# An antibody Fv against a bacterial YdhG-like protein

A loop tyrosine, contacted by both antibody chains, was the landmark of this site on a bacterial YdhG-like domain-containing protein. All structures and binding changes described here were predicted by computation, not observed in experiments.

Target sequence: MHSKPKTVDDYISNFEPEVQTKLKAIREIVLEEAPKASECISYEMPTYKLRGNLVHFGAFKKHIGLYPTPGGISEFAQELAMYTGAKGSVQFPLDEDLPLDLIRRIVRFRVAQANDDTGG

Starting Fv: VH: QVQLQESGPGLVKPSQTLSLTCSFSGFSITDEGYDSGWIRQPSGKGLEWLAHISGYGNPYYNPSLKSRLTISKDTSKNQVSLKITSVTAADTAVYFCARIKIPSQSLDSWGQGTLVTVSS VL: DIQMTQSTSSLSASVGDRVTITCRASQSIGYDLNWYQQKPGKAVKLLIYWAIVLQSGVPSRFSGSGSGTDYTLTISSLQQEDFATYFCQQGDDEPITFGQGTKLEIK

Here is the predicted structure of the unmutated complex.
């Protein structure tokens, strides 16, 4: 078991180089699309907040999990149909390339959705 | 499928340490997608989260109960335990164990609860 | 700490009624809101997570709505087995906090 990471850098450093490359790619996408979001560790995984939880992601034994909330999943349901998932999550197999363009569009949508939820 | 069973003393004297154990079946407490934890409910009152422990073994505690709590796991027995020191009548409650899905923090499986009474 | 408020402590209804139970968070929690059903002597049951997602095995007459700070659990046609206490809970930040509950009673 590893100690609780304090930063996303700490989290990423715990993985094999190939997994680190994939995690860094997702991190870069989130930082580029959501420059005003705060970056932290919650639930022992990378977490981004923009007036509330925007997106989480993490590496598991055989996949990377992305958690863009139900809105982020439902908007892209057709393109996500090939992946294992739930109404608020999707799993990307580690033995395949990440769909980086799709991940970027999901994060961009979530940022737009978070900005529209200003009254909440 | 997933079943949780609390085990506890029933009656504890004031100032003593309350010890509780939760046994899980159909689920491994080392699964990284879940935390395992404890919630209590005094008679006729609401639910209070006490503590949980991650699949990695990192503990998390309700700050209002500060240093009185210790949560631990025994992976060989698939059990999670809670200790509460220096108990008073205010600790009289039904104690539930639960499985917590990450990152929603939804308690998707609960035990039936065990009553603990603190009485001299 | 994020406070969860269920302003109605008890509610009377008849079988077949449409029932709504409300919950308010002290700050925006987005979709990080869960609903539970509690009956005496039974394990607490998760109904809805992430505000709108129906838990597996939960009847479709249950639904959730809301985001931000205001949330609603709806039972579209109340059944006899639905008389219970209902709790909301936020999953946005620690400590995990619950509403005080709304007891649904037979009218």
């Amino acid at each position: 078991m590893h100690s609780k990471p304090k930063t996303v850098d700490d989290y990423i450093s715990n993985f094999e180089p190939e997994v680190q490359t994939k995690l860094k790619a997702i991190r870069e996408i989130v930082l580029e699309e959501a420059p005003k979001a705060s970056e932290c560790i919650s639930y022992e995984m990378p977490t981004y907040k923009l007036r509330g939880n925007l997106v989480h992601f993490g590496a598991f034994k055989k996949h990377i999990g992305l958690y863009p909330t139900p809105g982020g999943i439902s908007e892209f349901a057709q393109e996500l149909a090939m992946y294992t998932g739930a109404k608020g999550s999707v799993q990307f197999p580690l033995d395949e390339d990440l769909p980086l363009d799709l991940i970027r569009r999901i994060v961009r949508f979530r940022v737009a959705q978070a900005n529209d939820d200003t009254g909440g | 499928q997933v079943q949780l069973q609390e085990s506890g003393p029933g009656l504890v004297k004031p100032s003593q340490t309350l010890s509780l154990t939760c046994s899980f079946s159909g689920f491994s407490i080392t699964d990284e997608g879940y935390d395992s934890g404890w919630i209590r409910q005094p008679s006729g009152k609401g639910l209070e989260w006490l503590a949980h422990i991650s699949g990695y073994g990192n503990p998390y505690y309700n700050p209002s109960l500060k240093s009185r709590l210790t949560i631990s796991k025994d992976t060989s027995k698939n059990q999670v335990s809670l200790k509460i020191t220096s108990v008073t009548a205010a600790d009289t409650a039904v104690y539930f164990c639960a499985r917590i899905k990450i990152p929603s923090q939804s308690l998707d499986s609960w035990g039936q609860g065990t009553l603990v009474t603190v009485s001299s | 700490d994020i406070q969860m408020t269920q302003s109605t402590s008890s509610l009377s209804a008849s079988v077949g009624d449409r029932v709504t139970i409300t919950c308010r968070a002290s700050q925006s929690i987005g979709y990080d809101l869960n609903w539970y059903q509690q009956k005496p002597g039974k394990a607490v049951k998760l109904l809805i997570y992430w505000a709108i997602v129906l838990q597996s095995g939960v009847p479709s007459r249950f639904s959730g709505s809301g985001s931000g700070t205001d949330y609603t659990l709806t039972i579209s046609s109340l059944q006899q087995e639905d008389f219970a206490t209902y709790f909301c809970q936020q999953g946005d930040d620690e400590p995990i906090t619950f509403g005080q509950g709304t007891k649904l009673e037979i009218k």

Numbering runs sequentially along each chain rather than following an antibody scheme. At the start, CDR-H3 and CDR-L3 met that tyrosine, target Y43, while CDR-H2 gathered around target E44. CDR-H1 reached target F60, and CDR-L2 lay against target P70.

## The target's K49 to N53 stretch and aromatic residues

The first mutant swapped S to R at position 28 of VL, where serine only grazed target R51. By prediction, it should bind about as well as the starting design, which remained the current lead. The arginine sat near the like charge of target R51, apparently too peripherally to matter.

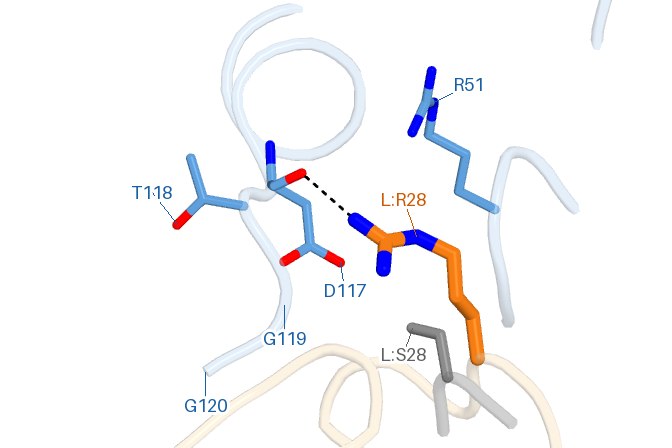
S to R at VL position 28 near target R51, with the old side chain gray, the new one orange and target residues blue. In every panel, a dashed line is a polar contact in that particular model; the text follows the consensus of the predictions, so the two can differ.

The next mutant combined G to L at position 33 of VH with D to E at position 92 of VL. The glycine had brushed target F60, while the aspartate hydrogen-bonded to target N53 and, through its backbone, to target Y43. The pair seemed to enhance predicted affinity, and this mutant became the current lead. Leucine packed against target F60, and the longer glutamate added a salt bridge to target K49 and a hydrogen bond to the backbone of target N53. Either swap could account for the gain.

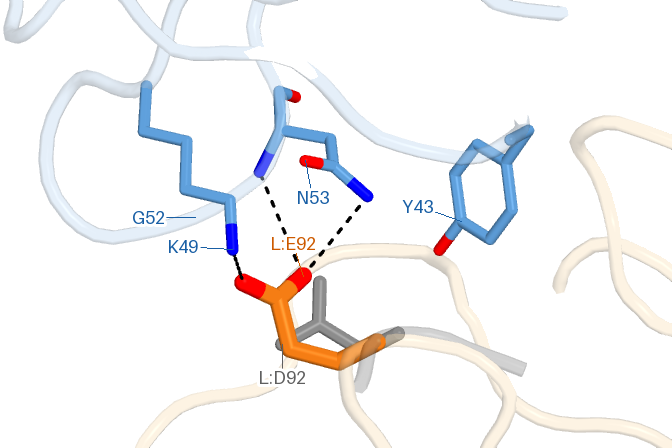
D to E at VL position 92, with target Y43, K49, G52 and N53.

P to M at position 103 of VH came with E to V at position 92 of VL. The proline had rested against target Y43, H56 and Y67, and the glutamate had bonded to target Y43, K49 and N53. Predicted binding was far worse than that of the current lead. No reliable pose emerged, so the cause was uncertain, though losing proline's rigidity or glutamate's polar contacts may have contributed.

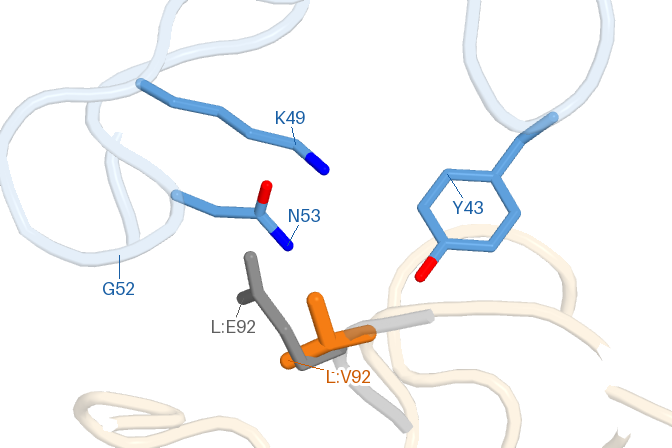
E to V at VL position 92, with target Y43, K49, G52 and N53.

## Around target F60, E44 and P70

Two VH swaps followed, E to W at position 32 and S to Y at position 54. The glutamate had lain against target F60 and hydrogen-bonded to the backbone of target K61, and the serine had bonded to target E44. Modelling suggested that the pair greatly loosened binding relative to the current lead. The mutant could not be placed with confidence. Perhaps one or both rings were too bulky for these polar contacts.

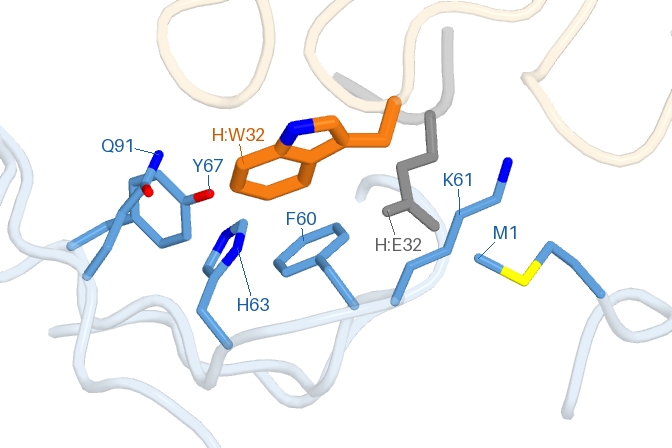
E to W at VH position 32, overlaid on the earlier pose near target F60, K61, H63 and Y67.

W to K at position 50 of VL replaced a ring that lay against target P70 and G88. Computed affinity turned out much lower. No dependable complex was found, but a flexible, charged lysine was probably a poor substitute for a broad aromatic face against proline and glycine.

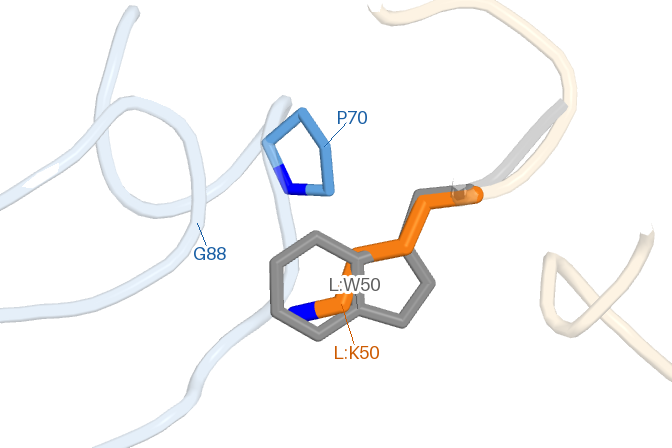
W to K at VL position 50, overlaid on the earlier pose beside target P70 and G88.

## Target Y43 and the flanking patches

Q to I at position 105 of VH changed a residue that both packed against target Y43 and hydrogen-bonded to it. Modelled engagement of the target intensified, and the swap joined the current lead. Isoleucine kept the packing without the bond, and its surroundings shifted. VH H52 and Y60 now met target Y43, while VH I102, VH P103 and VL G91 let go of it, and VH P103 gained target M45. A branched, nonpolar neighbor may have seated the target's ring more favorably.

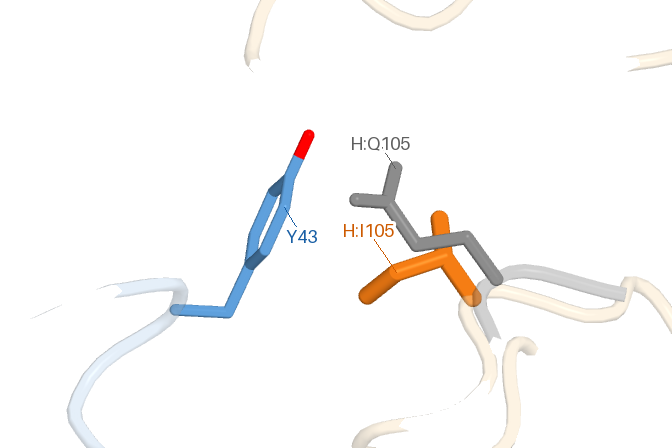
Q to I at VH position 105, beside target Y43.

Next, L to E at position 33 of VH accompanied E to D at position 92 of VL. The leucine had contacted target F60, and the glutamate target K49, G52 and N53. This mutant was expected to bind about as well as the current lead, and it was not carried forward. VH E33 still packed against target F60, but VL D92 only skimmed the target, and VL I52 left target P70. The salt bridge to target K49 thus looked dispensable, unless the VH swap offset its loss.

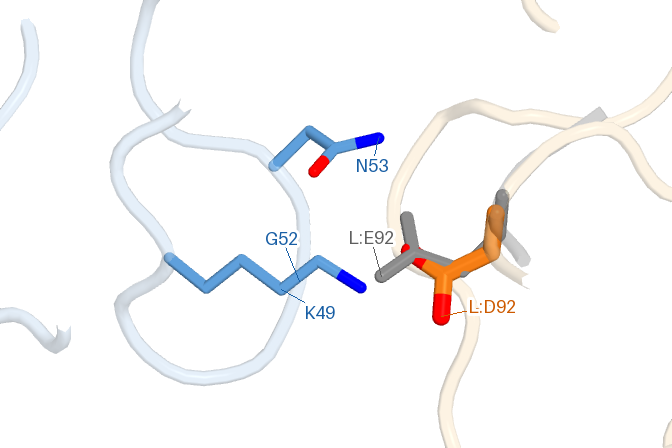
E to D at VL position 92, with target K49, G52 and N53.

## CDR-H2 at target E44 and the N-terminus

N to D at position 58 of VH altered an amide that packed against target K4 and E44 and hydrogen-bonded to target E44 and the backbone of target H2. The swap seemed to diminish predicted affinity sharply. Aspartate bonded only to target H2. VH S54 lost target E44, VH D35 ended up near that like charge, and target Y43 traded packing with VH H52 and Y60 for bonds to the CDR-L3 backbone. The likely cause was replacing a hydrogen-bond donor with a negative charge beside a glutamate.

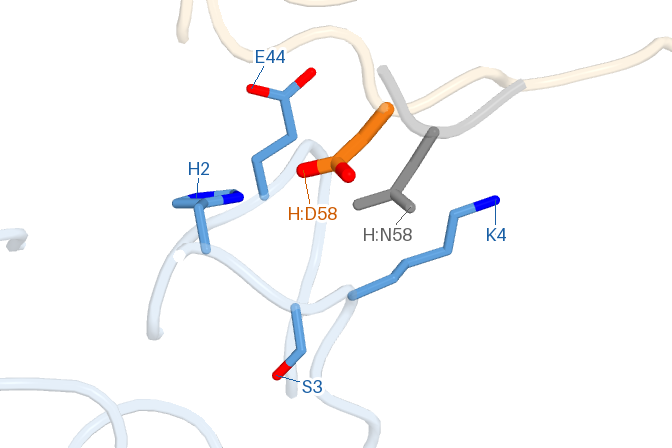
N to D at VH position 58, with target H2, S3, K4 and E44.

Y to V at position 56 of VH was paired with I to F at position 52 of VL. The tyrosine had leaned on target H2 and the isoleucine on target P70. Computed binding was much worse than that of the current lead. Valine scarcely reached target H2 or E44, phenylalanine kept target P70, and VH E32 lost its bond to target K61. Lost aromatic reach was a plausible cause, although the VL swap could not be excluded.

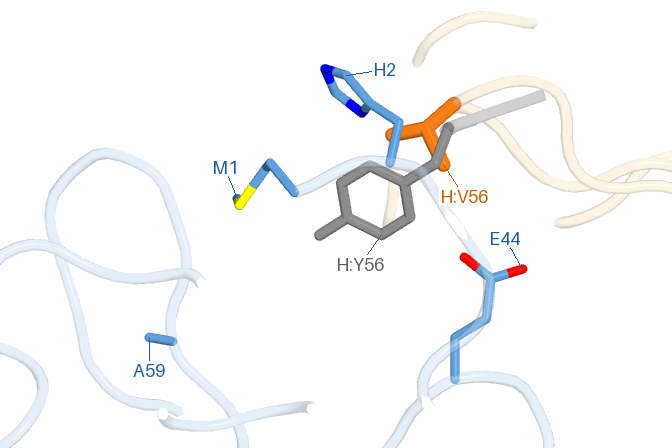
Y to V at VH position 56, with target M1, H2, E44 and A59.

Another mutant carried H to Y at position 52 and S to K at position 54, both in VH. The histidine had touched target Y43, and the serine had bonded to target E44. The modelled complex suggested looser binding than with the current lead. Tyrosine still met target Y43, while lysine bonded to that residue's backbone and lay along target E44 without forming a salt bridge. Contacts appeared elsewhere, but VH Y60 lost target Y43 and VL I52 lost target P70. The extra bulk may have disturbed a close fit.

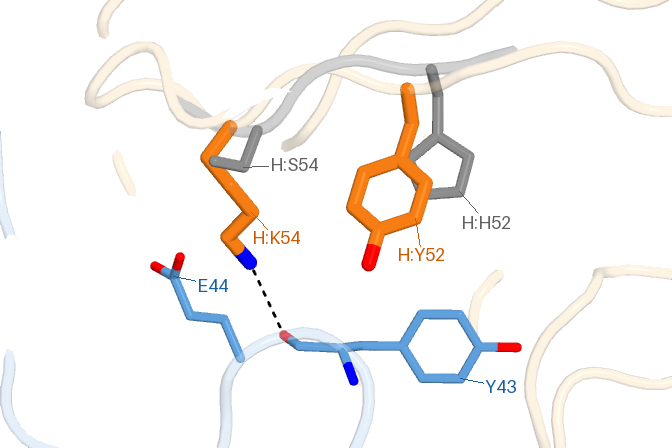
S to K at VH position 54 and H to Y at VH position 52, with target Y43 and E44.

Y to S at position 56 and Y to N at position 60 removed two VH rings. The first had contacted target H2, and the second had packed against target K4, Y43 and E44 and hydrogen-bonded to that glutamate. Predicted engagement waned steeply. Both smaller residues made only glancing contact, suggesting that polarity could not replace the reach of the rings.

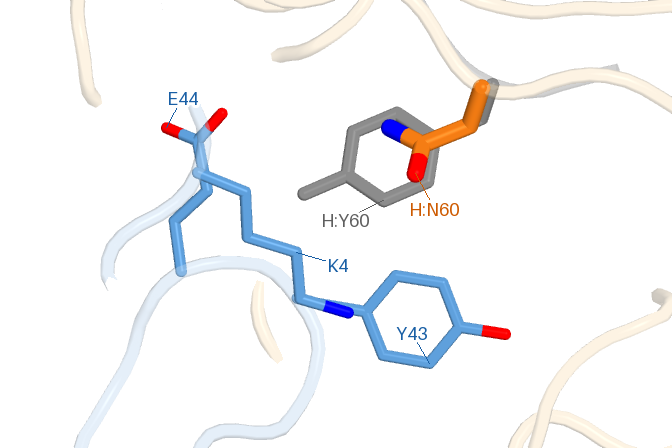
Y to N at VH position 60, with target K4, Y43 and E44.

N to D at position 58 of VH returned alongside E to D at position 94 of VL. The asparagine had engaged target H2, K4 and E44, and the glutamate had rested on target Y43. By prediction, this mutant should bind far less tightly than the current lead. It gave no trustworthy pose. The VH swap had been very costly alone, so the effect of the VL swap remained unknown.

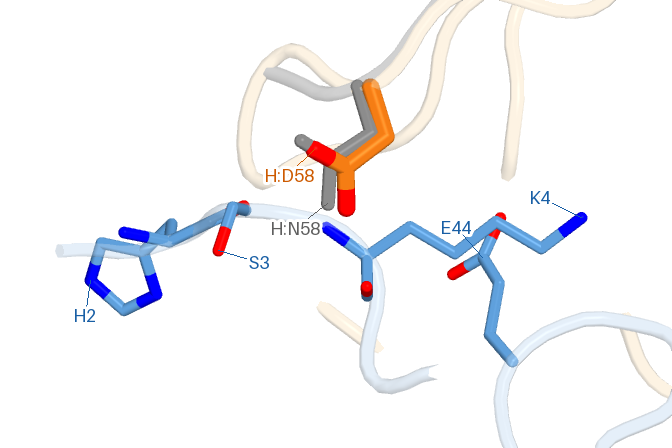
N to D at VH position 58 in the paired mutant, near target H2, S3, K4 and E44.

## CDR-H1 and the VL loops

D to G at position 35 of VH came with E to Y at position 92 of VL. The aspartate had no lasting target contact, while the glutamate formed a salt bridge with target K49, touched target G52 and bonded to target N53. Computed affinity turned out higher, and both swaps entered the current lead. Tyrosine packed across the same target residues and glycine made no steady contact, while VL D32 and I52 lost packing against target N53 and P70, respectively. Aromatic coverage may have helped, as may removing an acid from the vicinity of target E44, but neither swap was tested alone.

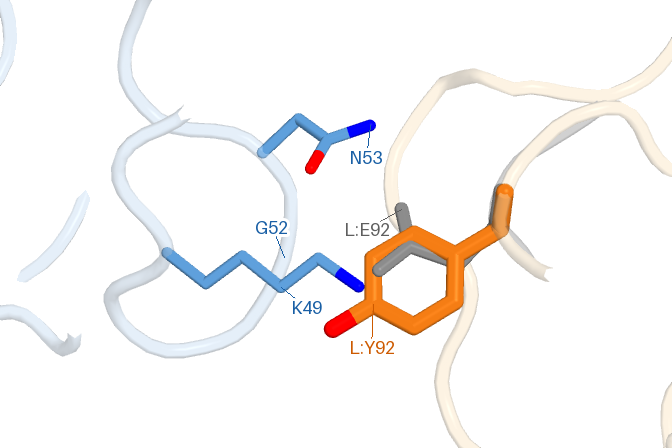
E to Y at VL position 92, with target K49, G52 and N53.

Y to D at position 31 of VL replaced a tyrosine that had originally touched target P70 but by now had no stable contact. The swap seemed to diminish predicted affinity and was dropped. Aspartate made no stable contact either, so the contacts did not explain the loss.

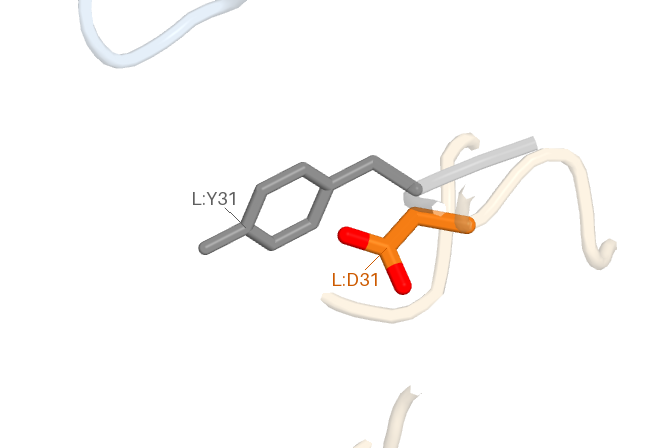
Y to D at VL position 31, with no target residue near enough to draw.

## The whole interface

The best design carried G to L at position 33, D to G at position 35 and Q to I at position 105 in VH, plus D to Y at position 92 in VL. It was predicted to bind far better than the start, in a confidently modelled pose.

Final Fv: VH: QVQLQESGPGLVKPSQTLSLTCSFSGFSITDELYGSGWIRQPSGKGLEWLAHISGYGNPYYNPSLKSRLTISKDTSKNQVSLKITSVTAADTAVYFCARIKIPSISLDSWGQGTLVTVSS VL: DIQMTQSTSSLSASVGDRVTITCRASQSIGYDLNWYQQKPGKAVKLLIYWAIVLQSGVPSRFSGSGSGTDYTLTISSLQQEDFATYFCQQGYDEPITFGQGTKLEIK

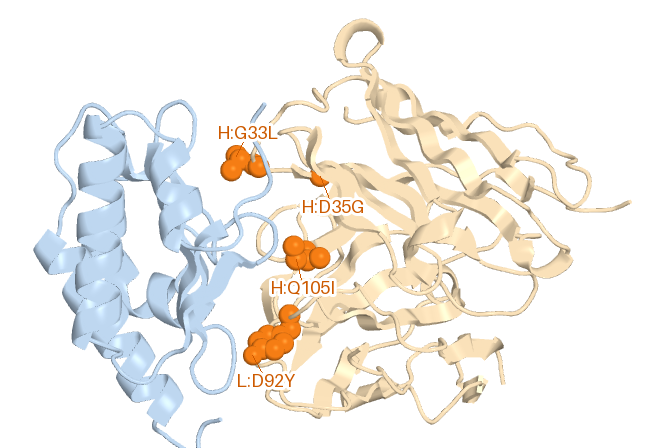
The final complex, with the target pale blue, the binder pale orange and side chains that differ from the start as orange spheres.

The predictions favored neutral hydrogen-bond donors around target E44, supplied by VH S54, N58 and Y60. They preferred nonpolar VH I105 to glutamine against target Y43, and aromatic VL W50 to lysine over target P70 and G88. Paired swaps gave less direct support for keeping VH E32, Y56 and P103, for a side chain at VH 33 long enough to reach target F60, and for VL Y92 across target K49, G52 and N53 together with VH G35.

They argued most clearly against an acid at VH 58 and lysine at VL 50, and less strongly against aspartate at VL 31. Every mutant that enlarged VH S54 or shrank VH Y56 or Y60 also lost predicted affinity, though always with another swap present.